Designing a minibinder against a Cytophagia flavin reductase-like protein

The target is a flavin reductase-like domain-containing protein from Cytophagia, and the sequence used may be just one domain of it. The site combines short helices, strand residues and loops with both ends of the chain, mixing arginines and lysines with hydrophobic side chains.

Target sequence: MARRLLKYKNYDIHSITTATPDGRRNANIAMWITQTAMGGKMLCVALDKTDYTLELVKESGILNVNLLAEEQTKLIARLGRKSGRDTDKFKNLACETDERGCPYLTEAVGYVQCQVTGSADSGDHEVVVCEVLKQTVLHPEKKVMTHHFLREKGLVRG

Starting binder, 92 residues: MSKEELIERLYGLLNKLEPIEEVLFLTYFELEDLAEANPGYAERLKRAAESVLQAKIAVDNAMEDIEDILFELGEFPPDGPNFGDYRERKYR

The predicted pose of the binder on its target:
């Protein structure tokens, strides 16, 4: 049946990972991310104002956008339903760190290394504007996890 | 009933259903984990997980219908997946 127009959009599912110089780190689940410059040189990343990930990103000025694969559905609960303030989300998580000390998820399709250049208030989210430093494909054979894929599986509302 | 009262009642119902949906969602993954760890019970545990998932889907559908009514009444109830580092989604 007819739904609100924006529910017809399909979005890729990502994990945003970040770390501060003093070793705090977090990962969330996010989907409102888009390329905003030709050649993929800029991204906008919308982060919920209550996310610990946003707090750390504002301190560190860096993040990785991890493009999730369809087989990573357990991360939806593991990363998206717990606060990194209270739980070690990286325990037994397949991850490594890049040259900046920023985590990336080694089982993802790939990741984009980003540097924050600005932000804007967007109601219940902050839009973080990022320069893309590097794009890395880890598993080109994997299918990207999408919002509609998760809906068809019943794993998300919305 | 006034429009304002209907809106208030509908948000109240969403707030009641949200924790139920969350419990069902997390229970689904716990049953899947148990099935992986216990091969001798795996088929029954996966069947239980599927039953819990169907219950979650039914709650999702009810909540989406309520949200659509709120939208037609001029409201902007939260939409999209309940992602991020959420501890809870609160409606008005």

All structures and binding changes described here are computer predictions, and none is an experimental observation.

The binder meets the target with two helices and a long C-terminal loop. Helix 1 lies against target Thr73 to Arg81 and Leu155, helix 2 faces target Arg3, Arg4 and Arg157, and the loop reaches target Ile29, Met31 and Asp51. Each round changes the baseline, meaning the best binder so far.

Round 1 combines F29T, D60Q, E64D and R87H, and predicted binding is unchanged. On helix 1, the small Thr29 reaches only target Ala77, where phenylalanine also covered Thr73, Lys74 and Leu155. On helix 2, neutral Gln60 gives up a salt bridge to target Arg157, while Asp64 forms one. In the loop, His87 adds a hydrogen bond to target Thr50. Gains and losses may cancel, and the starting design remains the baseline.

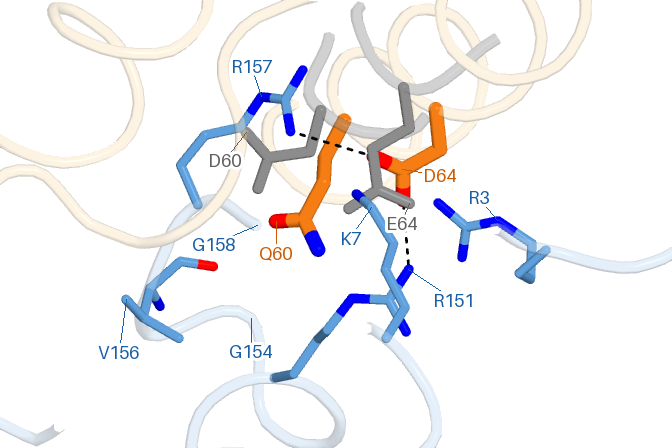
E64D and D60Q near target Arg3, Arg151 and Arg157, with old side chains in gray, new ones in orange and target residues in blue. Dashes in these pictures mark polar contacts in a single prediction; the description keeps to bonds found in a majority of the models.

Round 2 makes the loop change G84A, which leaves computed binding about where it was. The glycine's backbone hydrogen bond to target Ile29 gives way to contact between the new methyl group and target Asp48. The loop seems to have room for alanine, but the change is not kept.

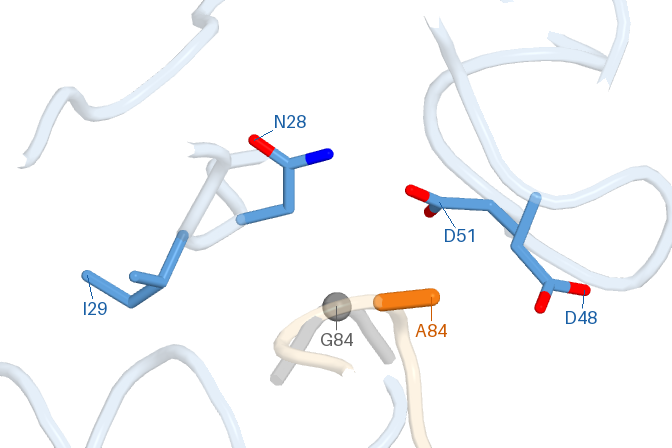
G84A beside target Ile29 and Asp48.

Round 3 pairs L26D with F83H, and the design is level with the baseline by the score. Binder Asp26 replaces leucine's packing against target Arg81 with a salt bridge. Binder Phe83 sat among target Ile13, Ile29, Met31, Ile76 and Val156. The more polar histidine keeps Ile29 and Val156 from that cluster and adds a backbone hydrogen bond to Ile29. New polar contacts may offset the lost packing, and neither change stays.

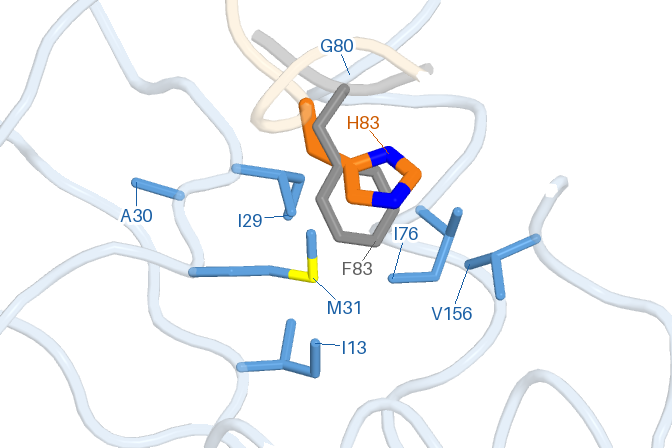
F83H among target Ile29, Met31, Ile76 and Val156.

Round 4 brings L26A, M63N, F71L and D85K, and predicted binding is reduced. Binder Ala26 hardly reaches target Arg81 and Asn63 lets go of target Arg157, though Leu71 still rests on target Arg4. In the loop, Asp85 had hydrogen bonds to target Asn26, Tyr52 and Thr53 and a salt bridge to target Lys89. Lysine trades this network for a backbone bond to target Gly80. The charge reversal is a plausible culprit, although it is not tested alone. The set is discarded.

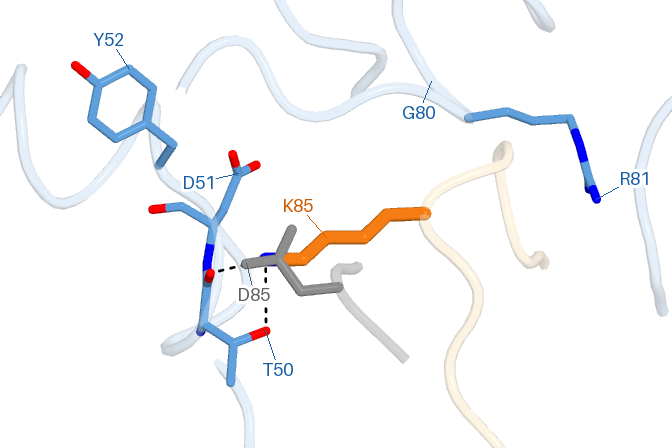
D85K near target Asp51, Tyr52 and Gly80, with the old binder laid onto the new pose.

With E64T, P77D, N82D and R87M in round 5, computed binding goes down. The short, neutral Thr64 loses glutamate's salt bridges to target Arg3 and Arg151. Binder Asp77 and Asp82 lose their predecessors' backbone hydrogen bonds to target Arg4 and Arg81, respectively. Binder Met87 finds target Met31, Ile76 and Val156, but the whole pose shifts, so blame is hard to assign. The baseline stands.

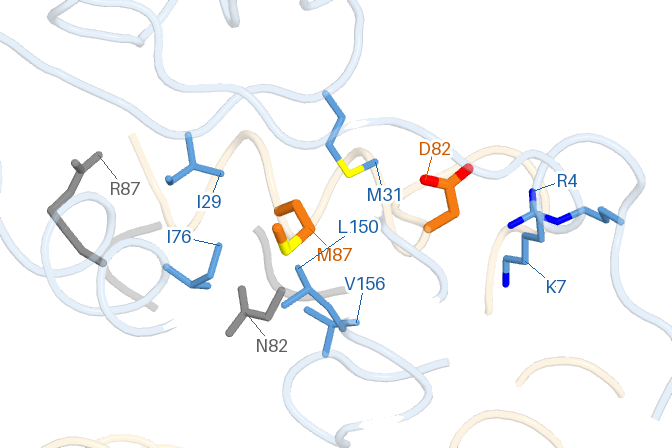
R87M and N82D with target Arg4, Lys7, Met31, Ile76 and Val156, the old binder being laid onto the new pose.

Round 6 tries D79W and R89D in the loop, with no real effect on predicted binding. Aspartate at 79 lay against target Arg4, whereas the large indole covers target Leu6, Lys7 and Gly158. Binder Asp89 removes a positive charge near target Arg157 but makes no lasting contact. Both look helpful, so the contacts do not explain the tie. Neither is adopted.

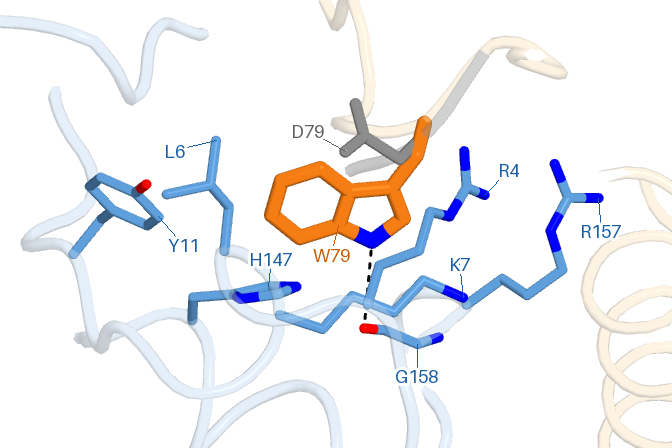
D79W near target Arg4, Leu6, Lys7 and Gly158.

For E18D and F83L in round 7, computed binding holds steady. The shorter Asp18 on helix 1 keeps the salt bridge to target Arg157. Binder Leu83 touches only Ile29 and Met31 of the target's hydrophobic cluster, which suggests that an aromatic ring is dispensable here. The baseline is retained.

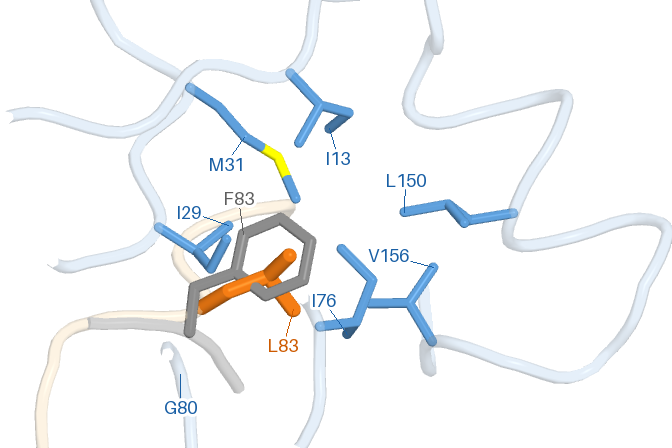
F83L with target Ile29, Met31, Ile76 and Val156.

Round 8 tests F83T alone, and predicted binding is again unchanged. Threonine leaves phenylalanine's partners, settling against target Ala30 and Leu47 and hydrogen bonding to target Asp48 and Asp51. The loop apparently can find another seat for a small polar residue. Phe83 stays in the binder.

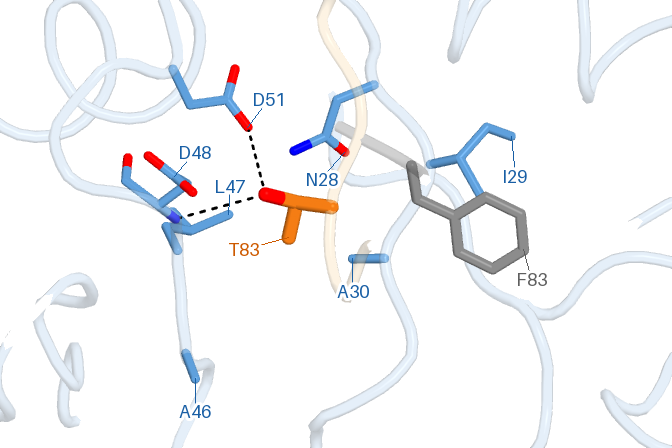
F83T near target Ala30, Leu47, Asp48 and Asp51.

Round 9 introduces M63L and E88A, which are predicted to improve binding. Leu63 on helix 2 lies against target Arg157 as methionine did, and loop position 88 has no stable target contact before or after. The differences show up elsewhere: binder Lys56 now touches target Leu155, and binder Arg89 leaves the like-charged target Arg157 for a salt bridge with target Asp48. The benefit may therefore be indirect, and it cannot be divided between the changes. Both enter the baseline.

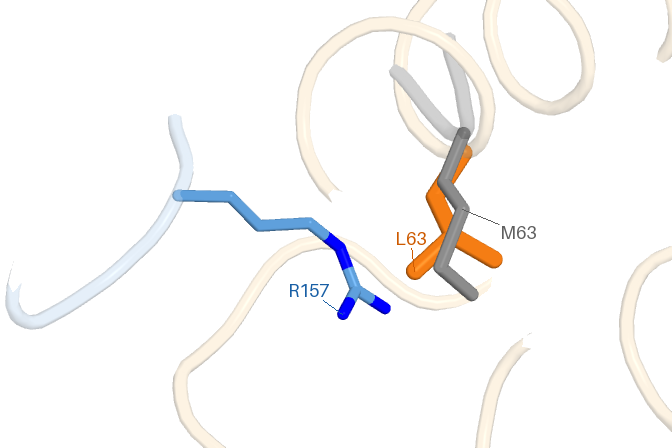
M63L beside target Arg157.

Round 10 combines P77E and D79W, and the result ties with the new baseline by the score. Binder position 77 loses its backbone hydrogen bond to target Arg4. Asp79 only grazed target Arg4 and Lys7, and this time tryptophan finds no regular partner at all. The contacts do not show why these losses cost nothing, and the pair is set aside.

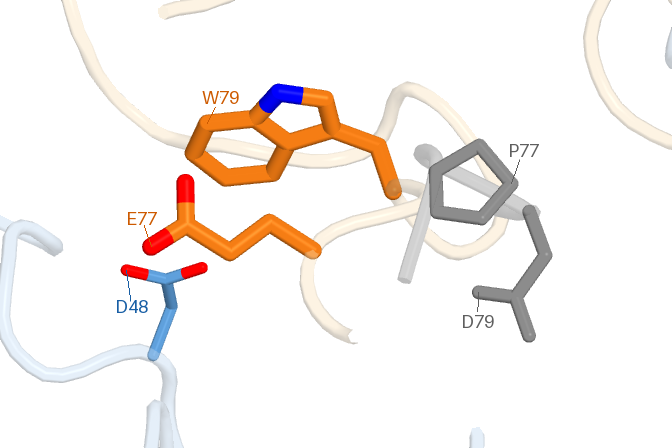
D79W and P77E with target Asp48, the old binder being laid onto the new pose.

In round 11 the only change is L26F, and computed binding goes up. Leucine at this helix 1 position touched just target Arg81, while phenylalanine spans target Ala77, Arg81 and Lys82. A broad ring suits the long aliphatic stems of arginine and lysine, which probably contributes. The backbones of binder Phe83 and Gly84 also gain hydrogen bonds to target Arg81. Phe26 is carried forward.

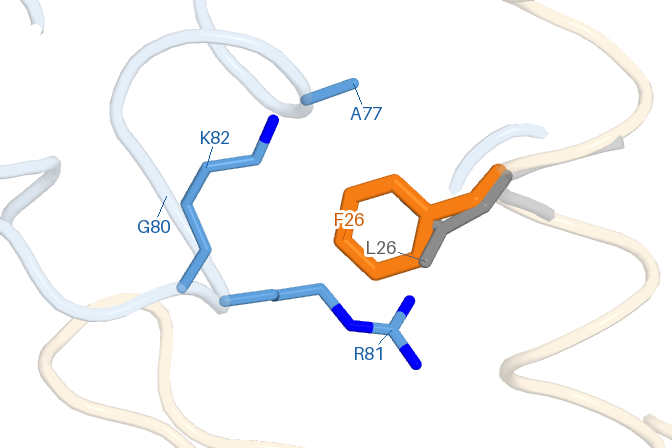
L26F against target Ala77, Arg81 and Lys82.

Round 12 makes E18D, E22S, F29V and N82H, and predicted binding is sharply reduced. Binder Val29 loses phenylalanine's contacts with target Thr73, Ile76 and Leu155, keeping Lys74 and Ala77 and adding Arg78. Binder Asp18 still pairs with target Arg157, Ser22 hydrogen bonds to target Arg81, and His82 swaps a bond to target Asp48 for one to Arg81. Meanwhile binder Phe26 comes off target Arg81 and binder Tyr28 off target Leu155. Disrupted aromatic packing along helix 1 is a reasonable guess, but round 1 tolerated threonine at 29, so a smaller side chain there is not a sufficient explanation. All are dropped.

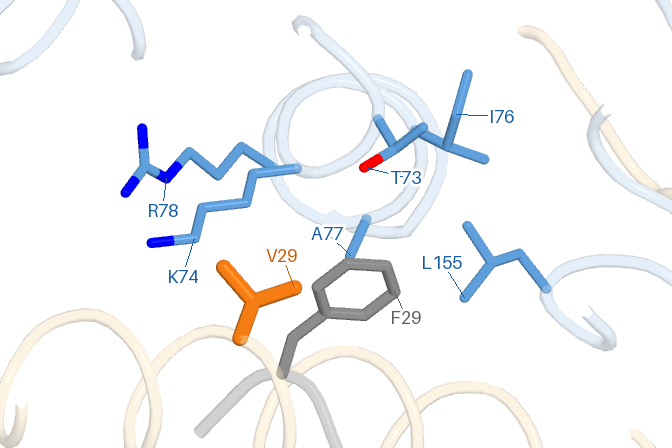
F29V near target Thr73, Lys74, Ala77, Arg78 and Leu155.

Round 13 brings P39G, D79L, Y86L and R87K, giving a design that is superior by the score. Binder Leu79 exchanges aspartate's salt bridge to target Arg4 for packing on Arg4, Leu6 and Lys7, a mostly nonpolar surface beneath the charged tips. Binder Leu86 rests on target Thr50, where tyrosine leaned on target Arg81. Positions 39 and 87 have no stable target contact before or after. Helix 2 gains salt bridges from Asp68 to target Lys7 and from Glu72 to target Arg3, while Glu64 loses its own to Arg3. Leu79 may help, but it is not isolated, and tryptophan there brought no gain in earlier combinations. The whole set joins the baseline.

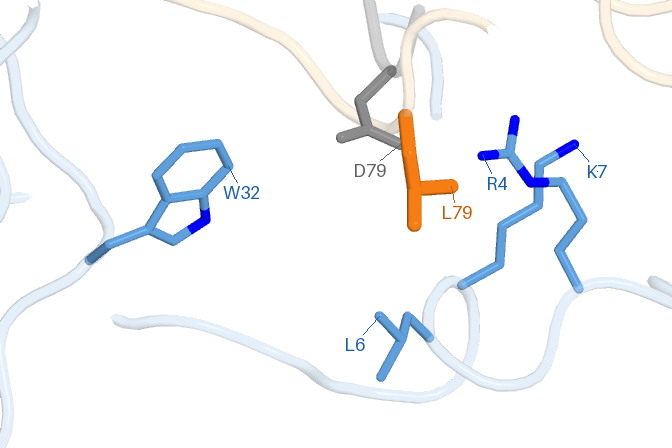
D79L against target Arg4, Leu6 and Lys7.

Round 14 tests F83R, which is predicted to impair binding. The new arginine abandons target Ile29, Met31, Ile76 and Val156 and lies beside target Arg81, a like charge. Histidine, leucine and threonine were tolerated here on an earlier baseline, so the positive charge seems a likelier problem than loss of the ring. The change is rejected.

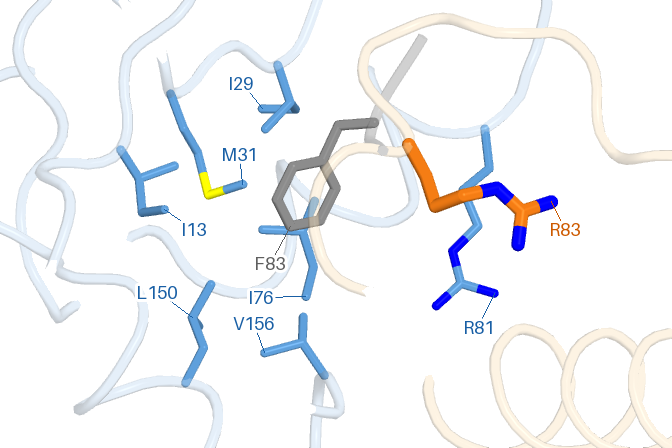
F83R with target Ile29, Met31, Ile76 and Arg81.

With E67M in round 15, computed binding falls. Glu67 on helix 2 formed a salt bridge with target Arg157, while neutral methionine only brushes target Arg4 and Arg157. Other binder acids pick up salt bridges, including Glu21 with Arg157, but apparently do not compensate. Glu67 is retained.

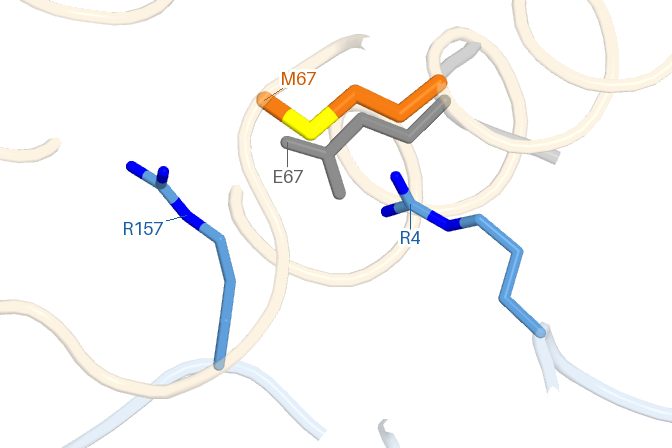
E67M near target Arg4 and Arg157.

Round 16 tries E67W, and the design is inferior to the baseline by the score. Tryptophan does lie against target Arg157, but cannot form glutamate's salt bridge. As with methionine, binder Phe29 loses target Ile76 and binder Lys56 loses its hydrogen bond to target Leu155. Together, these single changes suggest that position 67 needs a negative charge more than bulk. The baseline is kept.

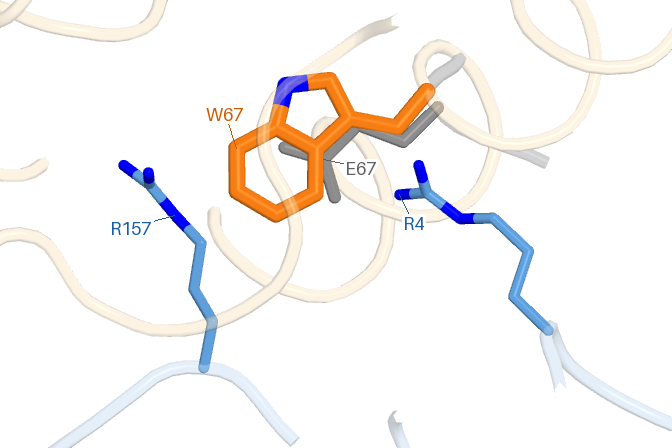
E67W near target Arg4 and Arg157.

The best design overall is the one from round 13, carrying L26F, P39G, M63L, D79L, Y86L, R87K and E88A. Its predicted binding is greatly improved over the start, and its interface is modelled with confidence.

Final binder: MSKEELIERLYGLLNKLEPIEEVLFFTYFELEDLAEANGGYAERLKRAAESVLQAKIAVDNALEDIEDILFELGEFPPLGPNFGDLKARKYR

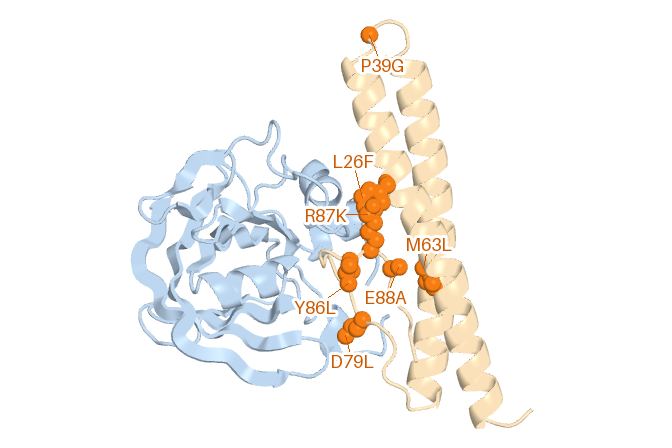
The whole final complex, with the target in pale blue, the binder in pale orange and side chains that differ from the start as orange spheres.

For this target, the predictions favor an aromatic face on helix 1, with binder Phe25, Phe26, Tyr28 and Phe29 covering target Thr73 to Lys82 and Leu155. Phenylalanine at 26 has the clearest support, since it improves computed binding by itself. They also favor acids facing the target's basic residues, especially binder Glu67 at target Arg157, which binder Glu18, Asp60, Leu63 and Glu64 also surround. Binder Asp33 and Glu36 pair with target Lys74, and binder Asp68 and Glu72 with target Lys7 and Arg3.

In the binder's loop, the favored design has leucine at 79 against target Arg4, Leu6 and Lys7, an uncharged residue at 83, where phenylalanine meets the hydrophobic cluster, and Asp85 in its polar network. The clearest things to avoid are arginine at 83 and hydrophobic replacements for Glu67. Lysine at 85, threonine at 64 and valine at 29 also deserve caution, though each appears only within a group of changes that lowers predicted binding.